# Tuning a minibinder against a death domain-containing protein, swap by swap

The starting design is a helical minibinder of 91 residues, and its target is a death domain-containing protein from Euteleostomi.

Target sequence: MERAEIKINIIAEQLGLSWAELARELQFGVDDINRIRVENPNSLLDQSSALLNLWASREGKRAKMESLYIALKNIDRADIVTSLEGQAPQPAPGSSEEGACRLGDRNSTMLSPSDDSDYDYES

Starting design: DELEEMVKDPRRVERYLGEFIAVGTSETAGPKEFEAAEIQASTIINFALDKAESAGNSAAARRFRRTIRFLARDMRDLRRYIRRLRRRRQQ

Predicted structure:
Amino acid sequence: MERAEIKINIIAEQLGLSWAELARELQFGVDDINRIRVENPNSLLDQSSALLNLWASREGKRAKMESLYIALKNIDRADIVTSLEGQAPQPAPGSSEEGACRLGDRNSTMLSPSDDSDYDYES
Amino acid sequence: DELEEMVKDPRRVERYLGEFIAVGTSETAGPKEFEAAEIQASTIINFALDKAESAGNSAAARRFRRTIRFLARDMRDLRRYIRRLRRRRQQ
Repeated sequence: MERAEIKINIIAEQLGLSWAELARELQFGVDDINRIRVENPNSLLDQSSALLNLWASREGKRAKMESLYIALKNIDRADIVTSLEGQAPQPAPGSSEEGACRLGDRNSTMLSPSDDSDYDYES
Repeated sequence: DELEEMVKDPRRVERYLGEFIAVGTSETAGPKEFEAAEIQASTIINFALDKAESAGNSAAARRFRRTIRFLARDMRDLRRYIRRLRRRRQQ
């Protein structure tokens, strides 16, 4: 629910026009692709997200990120995989999103790190 | 530079395909309006294909060519699919 969803969202943001190639590589047919376009006519991001949600739903518990990475490499989008590997769990709000609320801020303040708190020491 | 323009071209392709789909699925768009949107989308895709064929052999150029060729095939299937939807709606 956490890191896989973040990675899937990052993939969706980077697919652009390649999402339909990915769909065919994941063995979706032309009818699935057409339906996704008609249901999401004005946004490549929405089309890409719809594809990845459809894939995750079809595979269920067998939806492994490795399978998605192999498919991305097979359609010549290993650049997306490399981008994910360089990103050790840090949601860098890219230019493609905006206005993500400042959850990070709030989380920062919550930096439960107040709990790094080994009161015991220190000293 | 040319690669940046080609990246921008995919956004243009997205917009014109989106308009074609929106017109094609509209309950109020008539046959002439749909035909115009179809021609416009086809024109942009053919332009992108021409650019892709001229783009040289860098990895980015090959990727762009692959994607646009794929999209051109998809466009043919999409047009057929939308025409079918329009016929059902006209009943």

The binder meets the target with two of its helices. On helix 2, Pro10 and Val13 touch target Leu17, Glu14 reaches target Leu44, and Ile21 lies against target Arg37, Val38 and Pro41. On helix 4, Arg66 forms a salt bridge with target Glu21, Asp74 forms one with target Arg37, and Tyr81 rests on target Asn34 and Val38.

Every structure and outcome here comes from computation, and no affinity has been measured. Each trial modifies the best design so far and is compared with it.

## Trial 1: Phe70→Trp

With Phe70→Trp on helix 4, predicted binding is improved. Both rings lie against target Glu21 and Arg24, but the larger indole may cover these long side chains more fully. The binder also shifts: its Glu14 gains contact with target Asn42, and a backbone hydrogen bond between its Thr67 and target Glu21 is lost. Trp70 is carried forward.

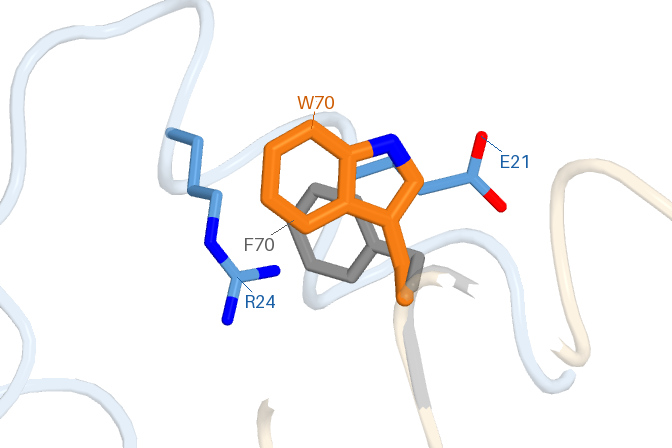
Phe70→Trp beside target Glu21 and Arg24, with the old binder laid onto the new pose; close-ups show the old side chain in gray, the new in orange and target residues in blue. The close-ups each come from a single predicted structure, whose polar contacts are dashed; the discussion ignores those that don't recur across predictions.

## Trial 2: Thr67→Ile/Asp74→Glu

Thr67→Ile/Asp74→Glu is predicted to diminish binding sharply, leaving no reliable placement for the binder. Thr67 touches target Leu17 and hydrogen-bonds to target Glu21, while Asp74 forms salt bridges with target Arg24 and Arg37. Isoleucine lacks the hydroxyl, and glutamate's extra length could put the charge out of register. Either swap or both may be responsible, and neither is kept.

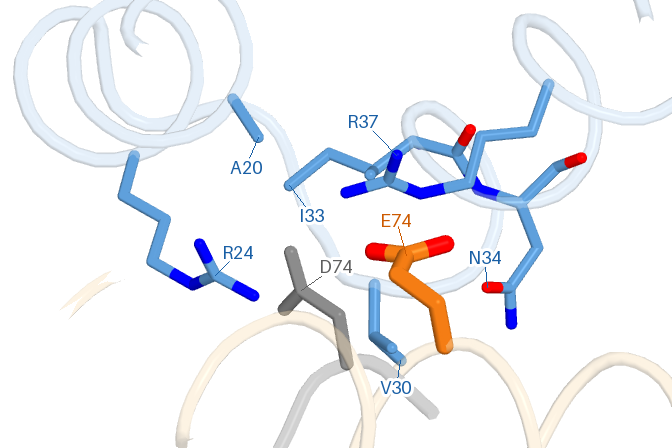
Asp74→Glu laid onto the earlier pose, near target Arg24, Asn34 and Arg37.

## Trial 3: Glu19→Lys/Ala60→Leu

Glu19→Lys/Ala60→Leu comes out ahead in the prediction. Neither position, on helices 2 and 4 respectively, touches the target consistently before or after, so direct contacts do not explain the gain.

The pose does move. Binder Pro10 and Val13 leave target Leu17, while binder Glu14 and the binder's own Leu17 come against it. The effect may be indirect and cannot be assigned to one swap. Both are kept.

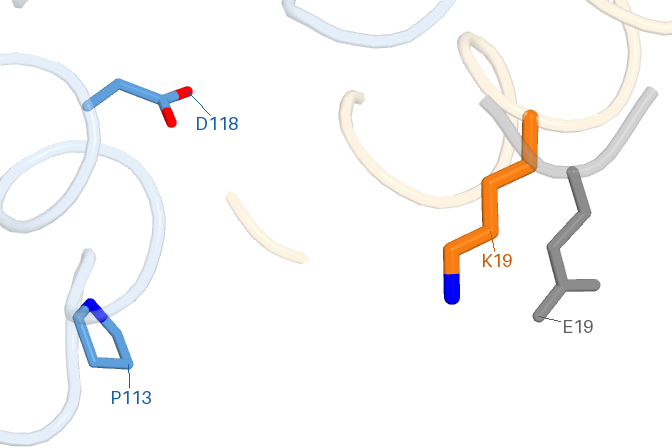
Glu19→Lys, with target Pro113 and Asp118.

## Trial 4: Arg63→Asn/Asp77→Leu

Predicted binding is greatly reduced by Arg63→Asn/Asp77→Leu, and the complex can no longer be modelled with confidence. Binder Arg63 sits near the like charge of target Arg77. Binder Asp77 touches target Val30 and shares a backbone hydrogen bond with target Asn34.

On paper, the pair removes a repulsion and offers a valine a hydrophobic partner, so these contacts give no clear reason for the loss. Both swaps are dropped.

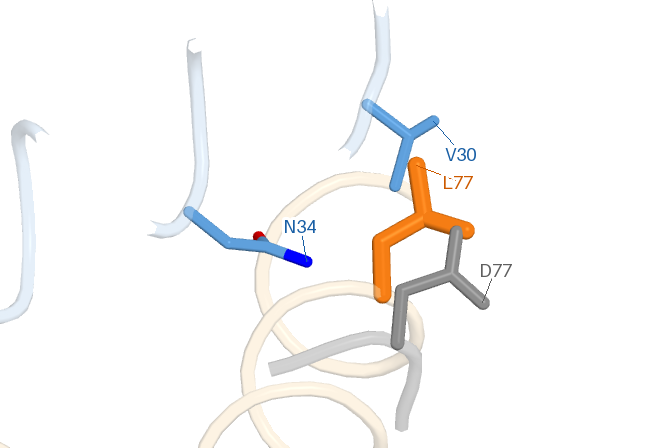
Asp77→Leu beside target Val30 and Asn34.

## Trial 5: Tyr81→Leu

The Tyr81→Leu variant is predicted to bind far more weakly, with no dependable pose. On helix 4, the tyrosine spreads across target Asp31, Asn34, Arg35 and Val38. Leucine is hydrophobic but shorter, branched and without a polar tip, so it probably cannot cover this broad, partly polar patch. Tyr81 stays.

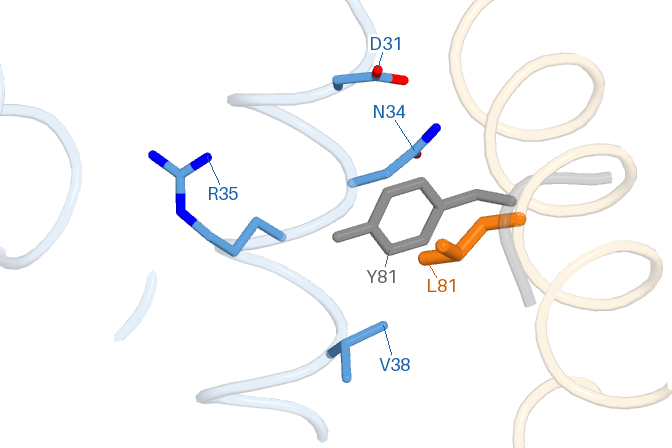
Tyr81→Leu laid onto the earlier pose, facing target Asp31, Asn34, Arg35 and Val38.

## Trial 6: Arg66→Tyr

Arg66→Tyr falls far behind in the prediction. The arginine forms a salt bridge with target Glu21, hydrogen-bonds to the backbone of target Ile75 and lies against Ile75 and Asp76. Tyrosine keeps only a contact with Glu21, suggesting that this acidic site needs positive charge and flexible reach. A new contact between binder Arg15 and target Asp120 does not compensate, and Arg66 remains.

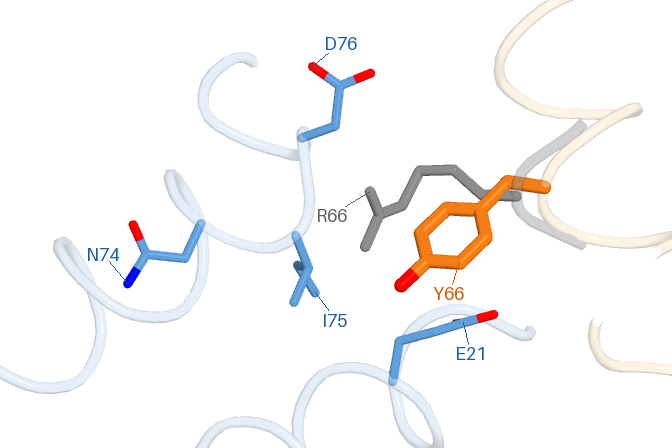
Arg66→Tyr among target Glu21, Asn74, Ile75 and Asp76.

## Trial 7: Tyr81→His

Tyr81→His is predicted to diminish binding. Histidine holds on to target Asn34 but loses Asp31, Arg35 and Val38, and binder Arg66 lies less closely against target Glu21. The setback is milder than with leucine. A flat, polar ring may therefore supply part of what this patch needs, although histidine seems too small to span it. Tyrosine is retained.

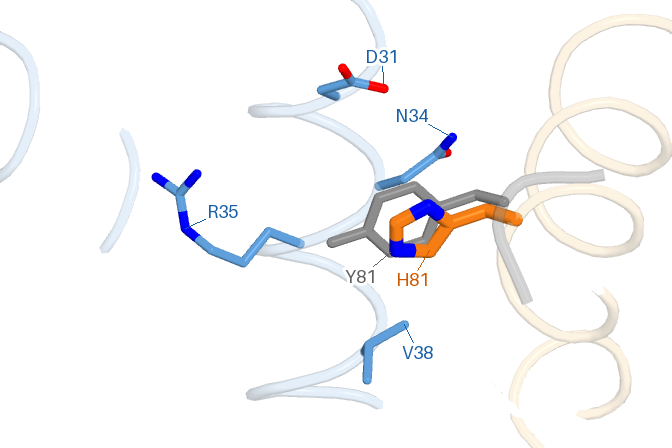
Tyr81→His near target Asp31, Asn34, Arg35 and Val38.

## Trial 8: Asp9→Arg

With Asp9→Arg, in the loop before helix 2, predicted binding is reduced. The aspartate has no lasting contact with the target, and the arginine only grazes target Tyr121. Binder Arg63 also comes against target Arg77.

These changes explain little. An aspartate just ahead of a helix often stabilizes its first turn, so the cost may lie within the binder. The swap is not kept.

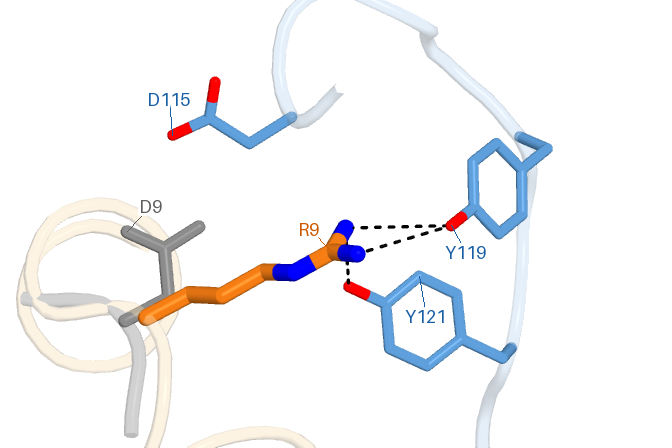
Asp9→Arg near target Asp115, Tyr119 and Tyr121, with the old binder laid onto the new pose.

## Trial 9: Glu14→Asp

Glu14→Asp is predicted to boost binding. Both acids lie against target Gly16 and Leu17, but aspartate adds a hydrogen bond to the backbone of that leucine. Being one methylene shorter probably puts its carboxylate at a better distance. The pose shifts, and binder Arg66 loses some close contact with target Glu21. Asp14 joins the best design so far.

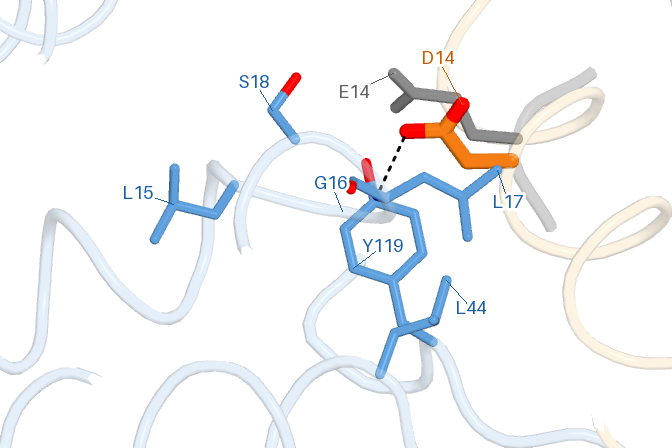
Glu14→Asp beside target Gly16, Leu17 and Ser18.

## Trial 10: Arg11→Lys/Asp14→Leu/Arg63→Thr

For Arg11→Lys/Asp14→Leu/Arg63→Thr, predicted binding is severely reduced and the binder's position becomes uncertain. Arg11 only brushes target Ser112, Asp115 and Asp116, and Arg63 is again close to target Arg77. The clearest chemical loss is at position 14, since a leucine side chain cannot accept a hydrogen bond from the backbone of target Leu17. This trial cannot separate the swaps, however, and all are discarded.

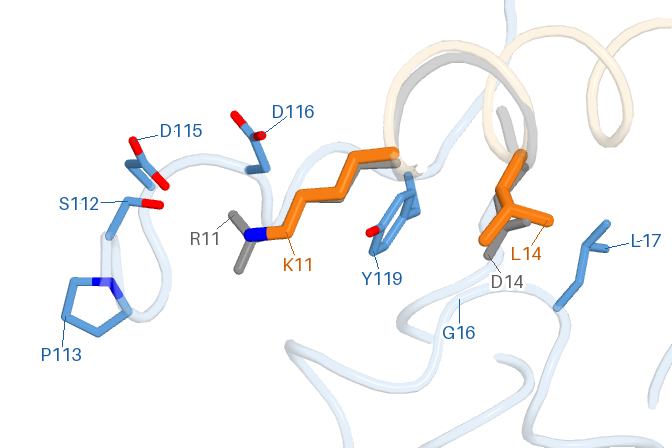
Arg11→Lys and Asp14→Leu laid onto the earlier pose, near target Gly16, Leu17, Asp115 and Asp116.

## Trial 11: Ile44→Val

Ile44→Val leaves predicted binding essentially unchanged. The position is on helix 3, and neither side chain makes regular contact with the target. Removing one methyl group away from the interface appears to be tolerated but brings no gain, so Ile44 stays.

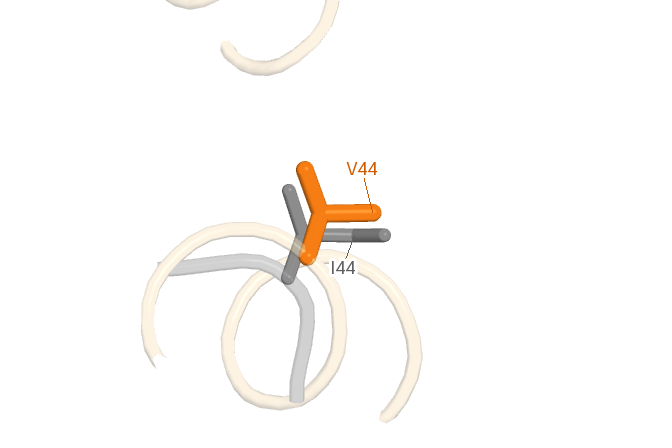
Ile44→Val, with no target residue close enough to be drawn.

## Trial 12: Arg11→Lys

On its own, Arg11→Lys comes out about level in the prediction. Faint contacts with target Ser112, Asp115 and Asp116 give way to an equally faint one with target Gln14, and the positive charge is preserved. This suggests that the loss in trial 10 owes more to the swaps at positions 14 and 63. The best design so far keeps Arg11.

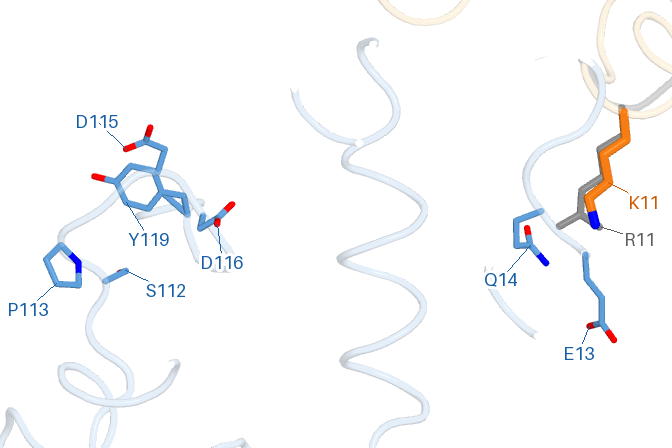
Arg11→Lys, with target Gln14, Ser112, Asp115 and Asp116.

## Trial 13: Ile21→Asp

The Ile21→Asp design is predicted to bind much more weakly. Isoleucine rests against target Arg37, but the aspartate forms no salt bridge there and merely skims target Leu44. As the pose shifts, binder Asp14 loses its hold on target Leu17, and binder Thr25 leaves target Pro41.

An arginine has a nonpolar stem as well as a charged tip, and a hydrophobic partner at position 21 probably helps seat helix 2. Ile21 is retained.

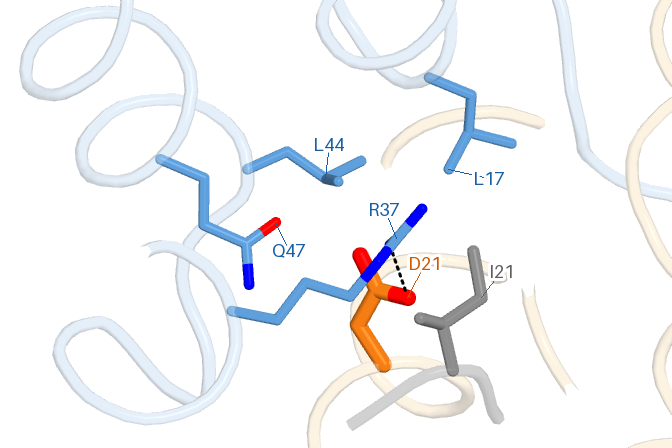
Ile21→Asp near target Leu17, Arg37 and Leu44, with the old binder laid onto the new pose.

## Trial 14: Leu17→Asn

Swapping the binder's Leu17→Asn is predicted to diminish binding greatly. Asparagine still touches target Leu17, but a polar amide is a poor match for a leucine side chain. The binder moves, again losing the Asp14 hydrogen bond and the contact of Thr25 with target Pro41. The paired leucines likely keep helix 2 in register, and the swap is dropped.

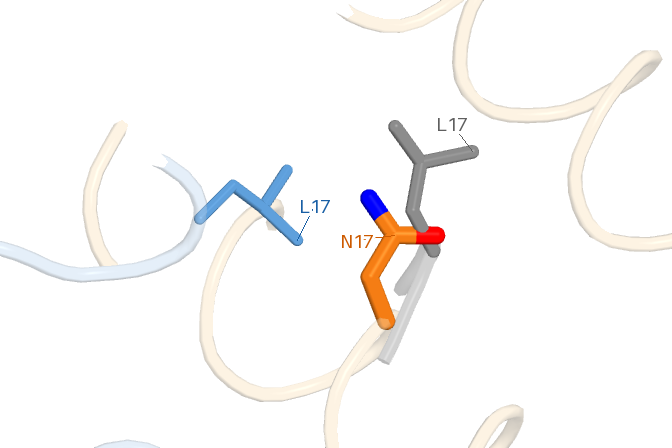
Binder Leu17→Asn against target Leu17.

## Trial 15: Phe20→Leu/Ile68→Val/Ile82→Val

With Phe20→Leu/Ile68→Val/Ile82→Val, the binder is predicted to bind more tightly. Positions 20 and 68 have no persistent target contact in either form, and position 82 goes from resting on target Val38 to just grazing it. Elsewhere, binder Arg15 gains contact with target Asp118, and binder Gly18 gains a backbone hydrogen bond with target Tyr121.

The smaller side chains may let the helices settle so that helix 2 meets the target's C-terminal tail. No single swap can be credited, and all three are carried forward.

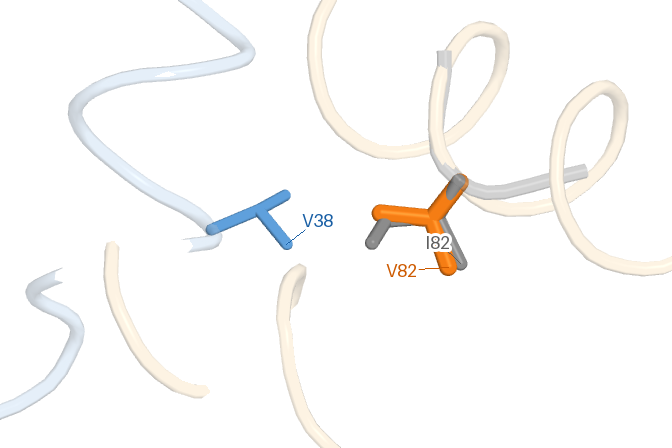
Ile82→Val beside target Val38.

## Trial 16: Arg63→His

Arg63→His comes out far behind in the prediction. Histidine no longer engages the target, which removes the like-charge pairing with target Arg77, but the pose shifts. Binder Arg66 now approaches that same arginine, and binder Arg11 loses its salt bridge to target Asp118 and its contact with Tyr119.

New salt bridges from binder Arg66 to target Asp76 and from binder Arg73 to target Glu21 do not offset the loss. Arg63 may help maintain the pose, though its own contacts do not show how. It stays.

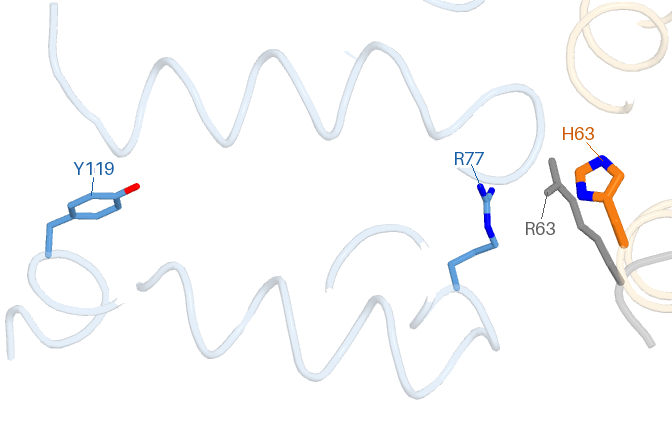
Arg63→His, with target Arg77 and Tyr119.

## The final design

The best design overall comes from trial 15, and its predicted binding is greatly improved over the start, with a confidently modelled interface. It carries Glu14→Asp/Glu19→Lys/Phe20→Leu/Ala60→Leu/Ile68→Val/Phe70→Trp/Ile82→Val.

Final sequence: DELEEMVKDPRRVDRYLGKLIAVGTSETAGPKEFEAAEIQASTIINFALDKAESAGNSALARRFRRTVRWLARDMRDLRRYVRRLRRRRQQ

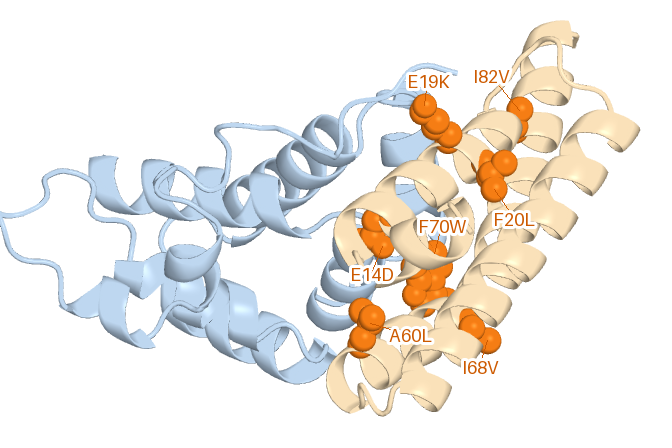
The final complex, with the target in pale blue, the binder in pale orange and side chains that differ from the start as orange spheres.

## What this target wants from a binder

On helix 2, the predictions favor a short acid at position 14 to hydrogen-bond with the backbone of target Leu17. They also favor hydrophobic side chains at positions 17 and 21, against target Leu17 and Arg37. In the final model, binder Arg11, Arg15, Gly18 and Lys19 engage the target's tail around Asp118 and Tyr121, though the evidence for their individual importance is thinner.

On helix 4, they favor arginine at 66 for target Glu21 and Ile75, tryptophan at 70 against target Glu21 and Arg24, and tyrosine at 81 across the patch from target Asp31 to Val38. Binder Asp74 bridges target Arg24 and Arg37 and looks worth keeping, as do Thr67 and Asp77, but each is tested only alongside another swap.

The predictions argue against polar residues at 17 or 21, smaller side chains at 81, losing the charge at 66 and putting arginine at 9. They also favor keeping Arg63 despite its like-charged neighbor, since every variant without it falls far behind. Finally, some predicted gains come with swaps that hardly touch the target, so judge each change by how the whole binder sits.